# Shaping a minibinder against a Lentisphaerota phosphatase

The target was a protein-tyrosine-phosphatase from Lentisphaerota, or possibly one domain of it. The site consisted mostly of loops, with a few helical residues alongside.

Target sequence: MANTIILFVCGTNRRRSPMAAAYFKRRLAELGVTGVDVESAGIHTRRQEMVDRGAVDALTNIGLEPLQLGVRQLTPKQANCASLIVCMTSDQLADVEKKIPTVARKLRTLLSIINSDRQIFDPKENDVGGHARCLDLMRPALDALAERLG

Starting minibinder, 80 residues: QEYNMAGDLAWLESYIEKKLKRFLKNIEKGGGSEEEAKEEYDQLKEAYDLYRRYKRRYRRYKRYYRRRRRRFRRGRHVRR

Computed backbone of the complex, before any changes:
């Protein structure tokens, strides 16, 4: 049986999607959920960039680590293999839909999971506090998603 | 604002040192499975590979900046 794949997407895979993925994976483990793989990627990555050190530090401050330190470019293969694709903003969702129309039905914005139209802001680079506040905004939807899978 | 390349390198050095110390401590105490040790090693390798790439990028940036200053000085004495 193939695992369920939850893919978090933001613009560059430097800030929002790495934090969402790391937190979500930990939450699944805390709930005893198995059979779920967690990934993250960016729509417009720059080659050889790393996750923003503010994001890594914000995760480390709560005992987490990013799934990987290097950024990953979203590919059609990865998107088509995913069970659900969670974007940080509606503009990002629209970008993915335009570029990879085959996955349109798998696309959600993160906060829509808890019936909110709010978008996840892009924290200022290297700003540990801004990254922590951004993660706090994401947490209720990430918790809800993990609980639905449990 | 542009990234602070020197700051990124210093941060990566600290990050790698911290992860390496944790890895060695875990091996010394015999904690964790073979799978966990391999995963931690892979993470260290990724961080080191990124460090090397950032270091090369930073060296190229400094070379470019030095060449621009050299050309700027030459341009000044041949213009005006």
């Amino acid at each position: 049986m193939a695992n369920t794949i939850i893919l978090f997407v933001c613009g560059t895979n430097r800030r929002r999607s790495p934090m969402a993925a790391a937190y979500f994976k930990r939450r699944l483990a805390e709930l005893g959920v198995t059979g779920v793989d967690v990934e993250s990627a960016g729509i417009h990555t720059r080659r050889q960039e790393m996750v923003d050190r503010g994001a890594v530090d914000a995760l480390t401050n709560i005992g987490l680590e990013p799934l990987q330190l290097g950024v990953r470019q979203l590919t059609p293969k990865q998107a088509n293999c995913a069970s659900l694709i969670v974007c940080m903003t509606s503009d990002q969702l629209a970008d993915v839909e335009k570029k990879i129309p085959t996955v349109a039905r798998k696309l959600r914005t993160l906060l829509s999971i808890i019936n909110s139209d709010r978008q996840i802001f892009d924290p200022k680079e290297n700003d540990v506090g801004g990254h922590a506040r951004c993660l706090d905004l994401m947490r209720p939807a990430l918790d809800a998603l993990a609980e639905r899978l449990g | 604002q542009e990234y602070n390349m020197a700051g990124d390198l210093a941060w990566l050095e600290s990050y790698i040192e911290k992860k390496l110390k944790r890895f060695l401590k875990n091996i010394e105490k015999g904690g964790g499975s073979e799978e966990e040790a391999k995963e931690e090693y892979d993470q260290l390798k990724e961080a080191y590979d990124l460090y090397r790439r950032y270091k090369r990028r930073y060296r190229r940036y400094k070379r470019y900046y030095r060449r621009r200053r050299r050309r700027f000085r030459r341009g000044r004495h041949v213009r005006r």

The site offered hydrophobic side chains at Met50, Val56 and Leu69, charged ones including Arg53, Asp57 and Glu65, and exposed loop backbone. The binder met it with two helices. All structures and outcomes were computed rather than measured, with each edit's effect inferred from a prediction of the interface. Every round started from the best design so far, the baseline, and was compared with it.

## 1. W11D and R53N

With W11D in helix 1 and R53N in helix 2, the modelled interface deteriorated sharply. The binder's Trp11 had lain against target Met50, Arg53, Val56, Asp57 and Leu69 and hydrogen-bonded to Asp57, while the binder's own Arg53 had touched target Gln48. The variant could not be placed reliably, so its contacts were unknown. Replacing a large ring with a small charged group probably cost much of the packing, though neither edit was isolated.

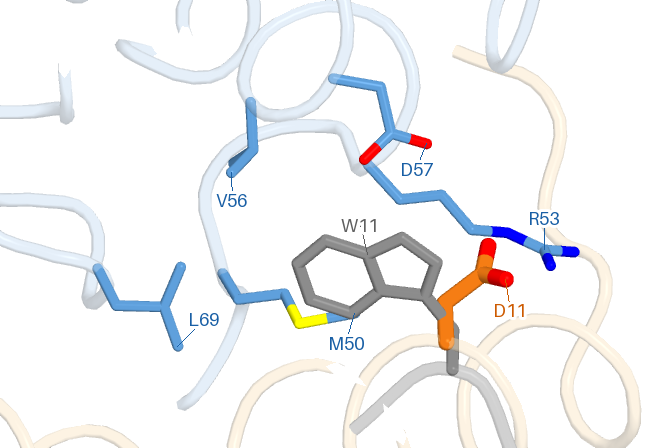
W11D, with the variant overlaid on the baseline pose, near target Met50, Arg53, Val56, Asp57 and Leu69 (old side chain gray, new orange, target blue). Each close-up shows one of several predicted models, with close polar atoms joined by dashes; a bond that most other predictions lack is treated as absent in the text.

## 2. E46Q

The predicted effect of E46Q, in helix 2, was strongly negative. Glu46 had rested on target Gln68 and Leu69, hydrogen-bonded to the backbone of Leu69 and Gly70, and formed a salt bridge with Arg72. Glutamine held no stable contact, and the binder's Tyr54 and Arg57 also lost their hydrogen bonds to the target backbone. Since glutamine is similar in size, the charged carboxylate seemed to be what anchored this helix.

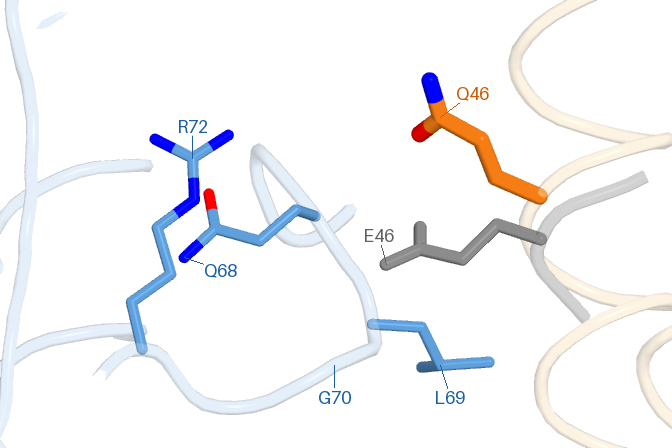
E46Q beside target Gln68, Leu69, Gly70 and Arg72.

## 3. R22E and R57D

Two charge reversals, R22E in helix 1 and R57D in helix 2, had a large negative predicted effect. At position 22, a salt bridge with target Glu65 became a meeting of like charges. At 57, the short aspartate only grazed target Gln48, whose backbone the arginine had hydrogen-bonded. Either change could have been responsible.

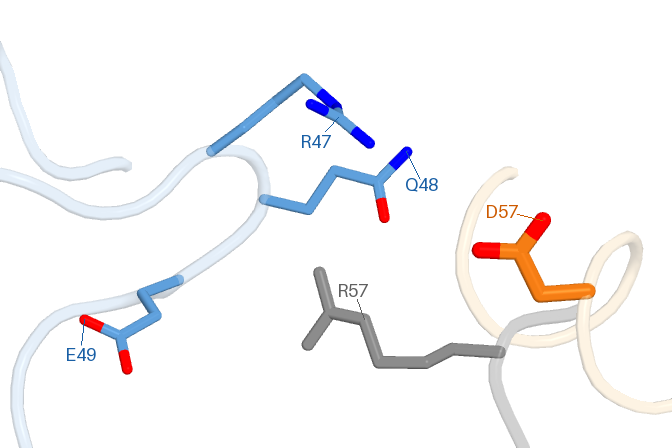
R57D near target Arg47, Gln48 and Glu49.

## 4. Q43L

The modelled interface improved with Q43L, in helix 2. Gln43 had only brushed target Glu65, whereas leucine settled against Gln68 and Leu69, suggesting that a nonpolar side chain suited this loop better. Target Glu65 also gained a hydrogen bond from the binder's Tyr15 and packing from its Lys19. Q43L entered the baseline.

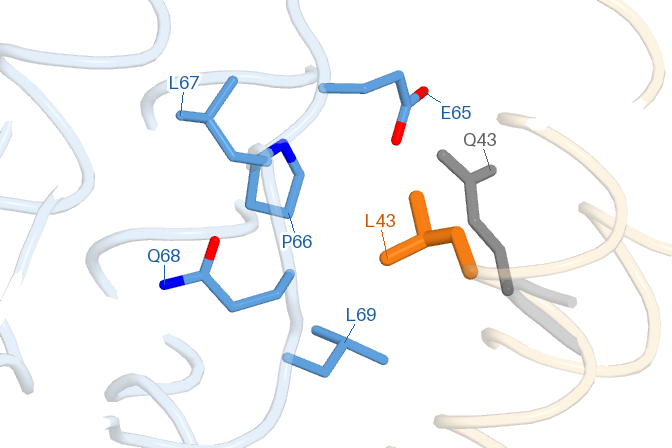
Q43L alongside the target loop from Glu65 to Leu69.

## 5. W11F and R53Q

Pairing W11F with R53Q made the modelled interface deteriorate greatly. Phe11 still met target Met50, Arg53 and Val56 but lost Asp57, having no ring NH to donate. Binder Gln53 stayed against target Gln48 without the hydrogen bond that arginine made in this baseline. Each edit thus removed a hydrogen bond, and both may have contributed.

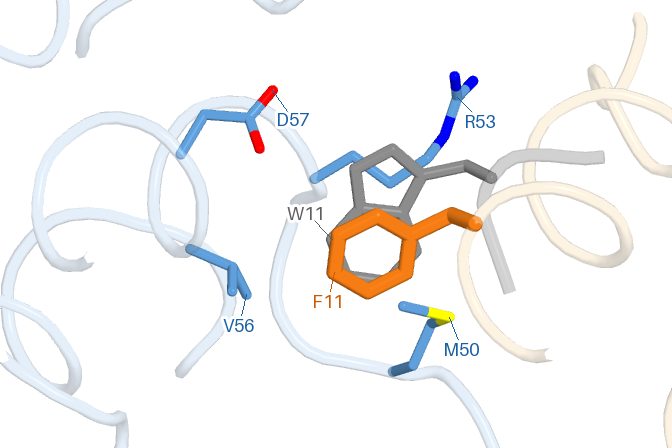
W11F among target Met50, Arg53, Val56 and Asp57.

## 6. R22K and R53E

For R22K with R53E, the predicted effect was positive. Binder Arg22 had by now scarcely reached target Glu65, and lysine made no lasting contact. Glu53 kept the packing against target Gln48 but gave up the hydrogen bond. Nearby, binder Leu50 reached Gln48, and Arg57 added a hydrogen bond to the backbone of target Arg47. Helix 2 may have seated better, although the gain could not be assigned to either edit. Both were carried forward.

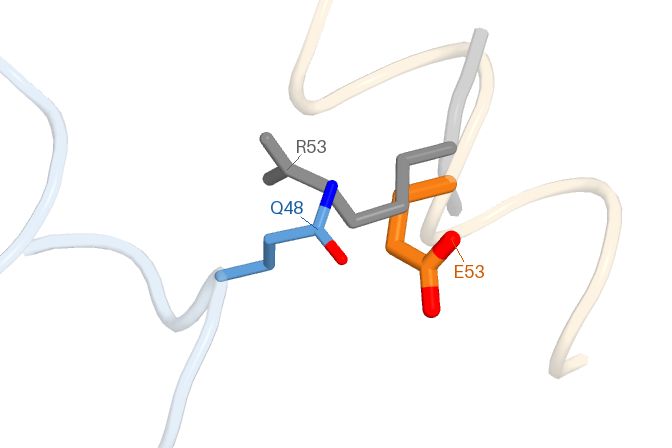
R53E next to target Gln48.

## 7. D8H and Y61D

This round combined D8H in helix 1 with Y61D in helix 2, and the modelled interface deteriorated severely. Asp8 had touched target Met50 and formed a salt bridge with target Arg53. Histidine merely leaned on that arginine. Position 61 had no stable contact before or after, so the lost bridge was the more visible suspect.

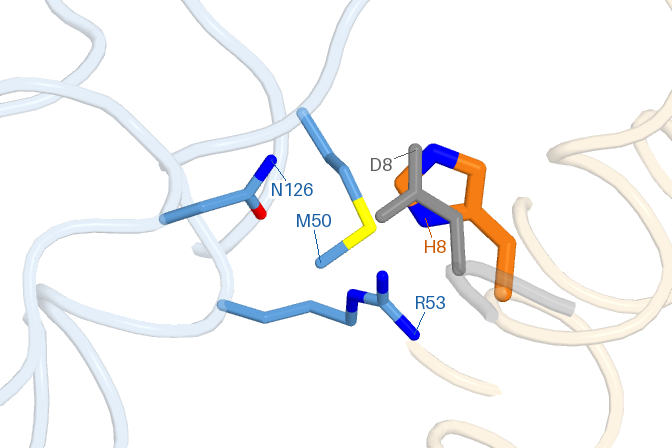
D8H with target Met50, Arg53 and Asn126.

## 8. D8H

On its own, D8H had a strongly negative predicted effect. Histidine, bulkier and mostly neutral, hardly met target Met50 or Arg53. Binder Leu50 and Arg57 also lost the contacts gained in round 6. Although Asp8 sat near the like-charged target Glu125, its pairing with Arg53 apparently outweighed that repulsion.

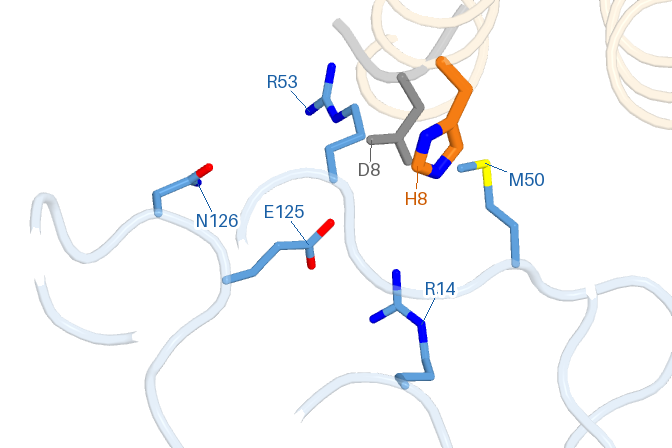
D8H amid target Arg14, Met50, Arg53, Glu125 and Asn126.

## 9. M5L and D8H

When M5L accompanied D8H in helix 1, the modelled interface deteriorated. His8 again touched target Arg53 without replacing the salt bridge. The setback was smaller than with D8H alone, so Leu5 may have softened it, but neither methionine nor leucine engaged the target steadily, leaving the reason unclear.

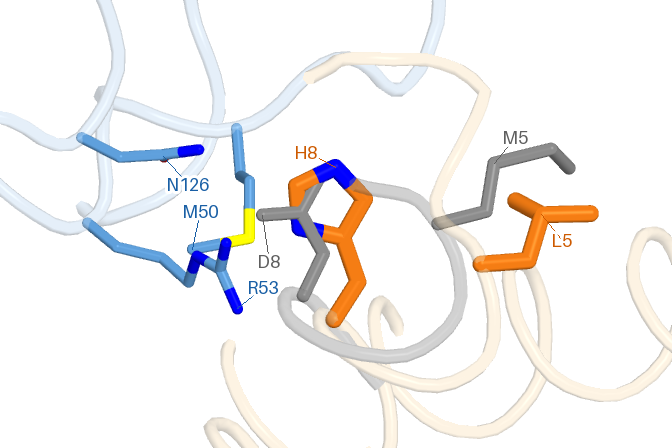
D8H and M5L, shown with target Met50, Arg53 and Asn126.

## 10. R57N

A large negative predicted effect followed R57N. Arg57 had hydrogen-bonded to the backbone of target Arg47 and Gln48, while asparagine only skimmed Gln48. Binder Leu50 also came away from target Gln48 and Met50. Asparagine can donate hydrogen bonds, so what it lacked was probably arginine's reach or charge, as with aspartate in round 3.

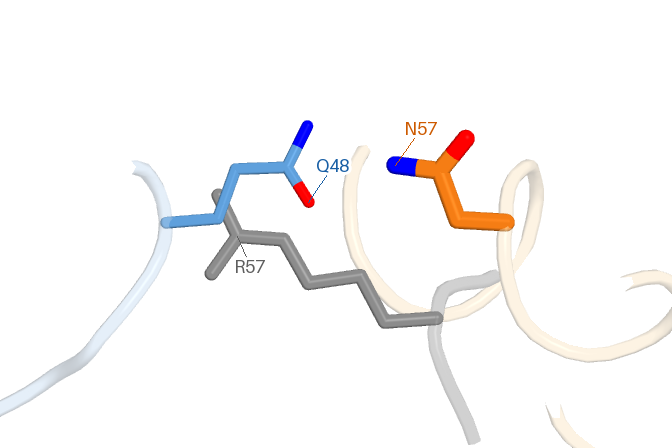
R57N beside target Gln48, with the baseline binder overlaid on the new pose.

## 11. D8H and Y54F

The modelled interface deteriorated steeply under D8H and Y54F. The salt bridge to target Arg53 disappeared again. In helix 2, Tyr54 had lain against target Glu49 and Met50 and hydrogen-bonded to the Met50 backbone. Phenylalanine, lacking the hydroxyl, kept only the Met50 packing. Because D8H alone was already so costly, the share of Y54F remained unknown.

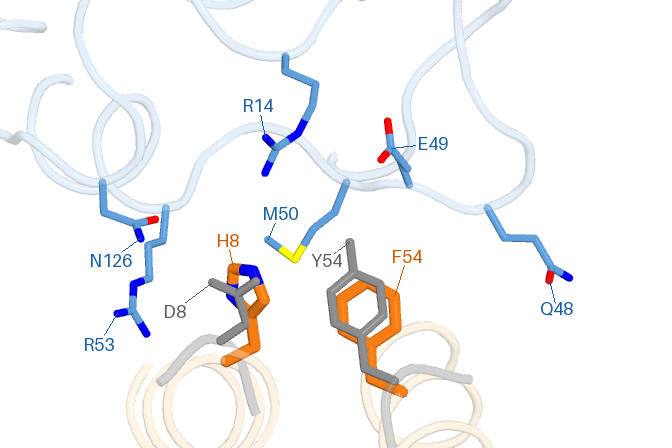
Y54F and D8H with target residues including Glu49, Met50 and Arg53.

## 12. D8H and N26D

Together, D8H and N26D gave a strongly negative predicted effect. Position 26, in helix 1, held no regular target contact as either residue, and His8 rested on target Arg53 with no salt bridge. An acid added elsewhere on the helix evidently could not stand in for Asp8.

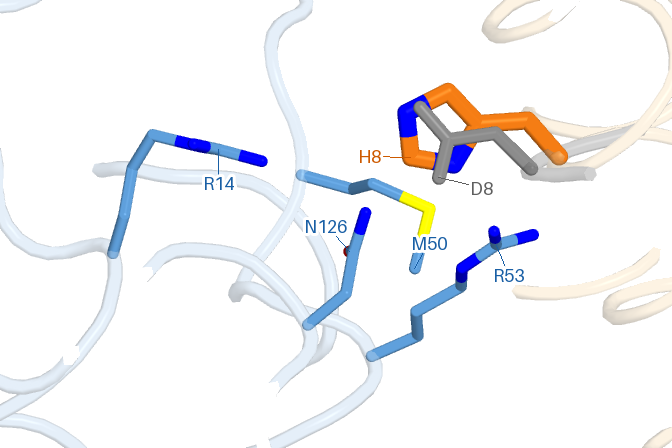
D8H near target Arg14, Met50, Arg53 and Asn126.

## 13. W11F

The predicted effect of W11F alone was negative. Phenylalanine preserved packing with target Met50, Arg53, Val56 and Leu69, but lost both packing and hydrogen bonding with Asp57. A salt bridge between binder Glu39 and target Lys25 also vanished. Tryptophan seemed to suit this patch because it combines a broad ring with a hydrogen-bond donor.

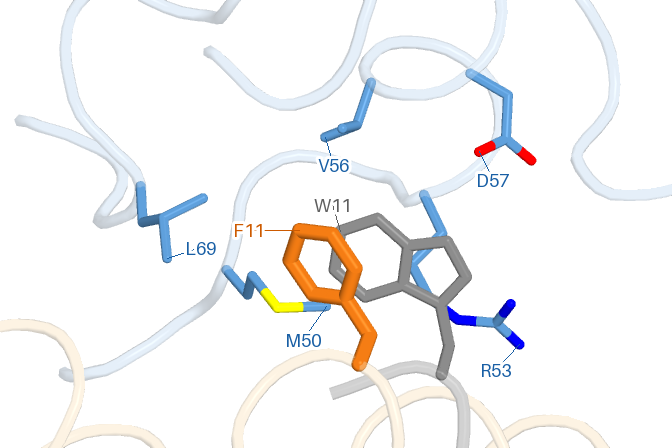
W11F against target Met50, Arg53, Val56, Asp57 and Leu69.

## 14. N4S

N4S, early in helix 1, left the modelled interface essentially unchanged. Asparagine had made glancing contact with target Arg53 and Asn126, and serine did likewise while also brushing Glu125. This rim position appeared indifferent to the exchange of small polar residues. The baseline kept Asn4.

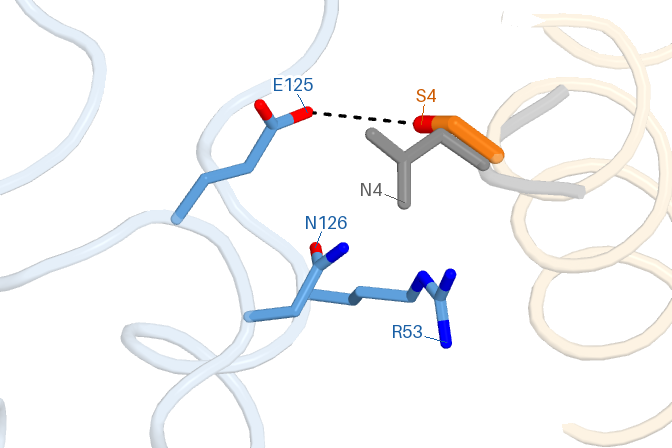
N4S near target Arg53, Glu125 and Asn126.

## 15. W11F and Y61D

Combining W11F with Y61D caused a large deterioration of the modelled interface. Phe11 held on to target Met50, Arg53 and Val56 but lost Asp57 and Leu69. The drop exceeded that of W11F alone, hinting at a cost from Y61D. Position 61 had no consistent target contact to explain it.

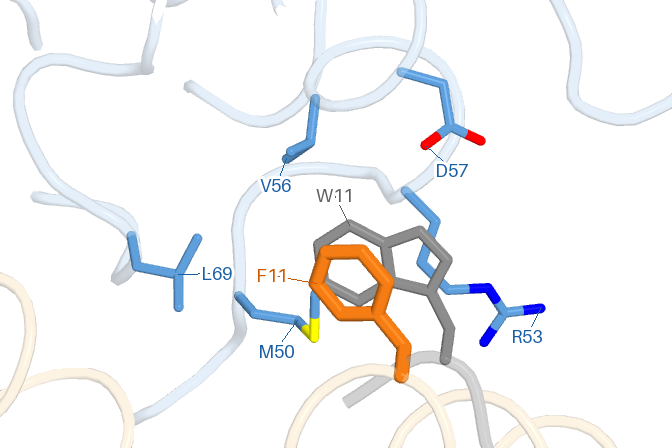
W11F with target Met50, Arg53, Val56, Asp57 and Leu69.

## 16. K19N and Y54F

With K19N in helix 1 and Y54F in helix 2, the predicted effect was negative. Lys19 had formed a salt bridge with target Glu65, which the shorter, neutral asparagine hardly reached. Phe54 again lost target Glu49 and the hydrogen bond to the Met50 backbone. Both losses were plausible causes, and the round did not separate them.

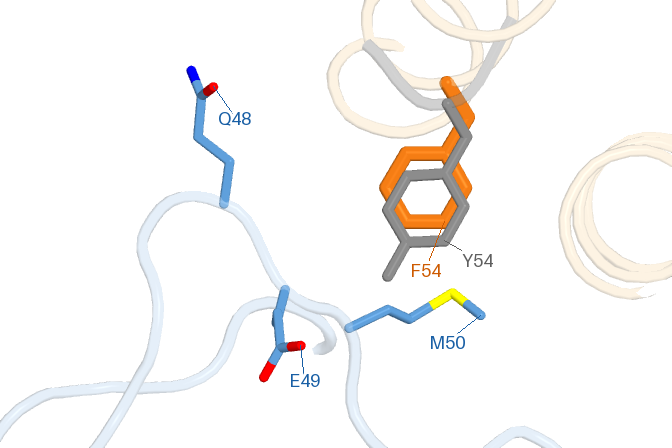
Y54F beside target Gln48, Glu49 and Met50.

## The resulting design

The best design was the baseline set in round 6, carrying R22K, Q43L and R53E. Its interface was confidently predicted and greatly improved over the start.

Final sequence: QEYNMAGDLAWLESYIEKKLKKFLKNIEKGGGSEEEAKEEYDLLKEAYDLYREYKRRYRRYKRYYRRRRRRFRRGRHVRR

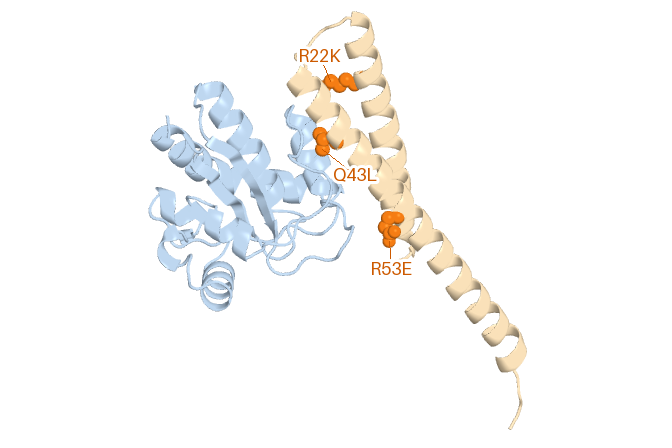
The whole complex, with the target pale blue, the binder pale orange and the R22K, Q43L and R53E side chains as orange spheres.

## What this target wants from a binder

The predictions favored hydrophobic cover for target Met50, Val56 and Leu69, supplied by the binder's Trp11, Leu12, Tyr15 and Leu50, with well-placed polar groups around it. On helix 1, they preferred an acid at 8 facing target Arg53 and tryptophan at 11 donating a hydrogen bond to Asp57. On helix 2, they preferred a nonpolar leucine at 43 against target Gln68, a carboxylate at 46 for the backbone of Leu69 and Gly70, and a long arginine at 57 for the backbone of Arg47 and Gln48. Single edits supported all five of these preferences. The case for the binder's Lys19, Lys22, Glu53 and Tyr54 rested on paired edits and was less certain.

The changes to avoid, by these predictions, were removing the charge at 8 or 46, shrinking the side chain at 11 or 57, and possibly placing an acid at 22 or 61. Even conservative exchanges such as E46Q and W11F were disfavored when they altered the very group the target engaged.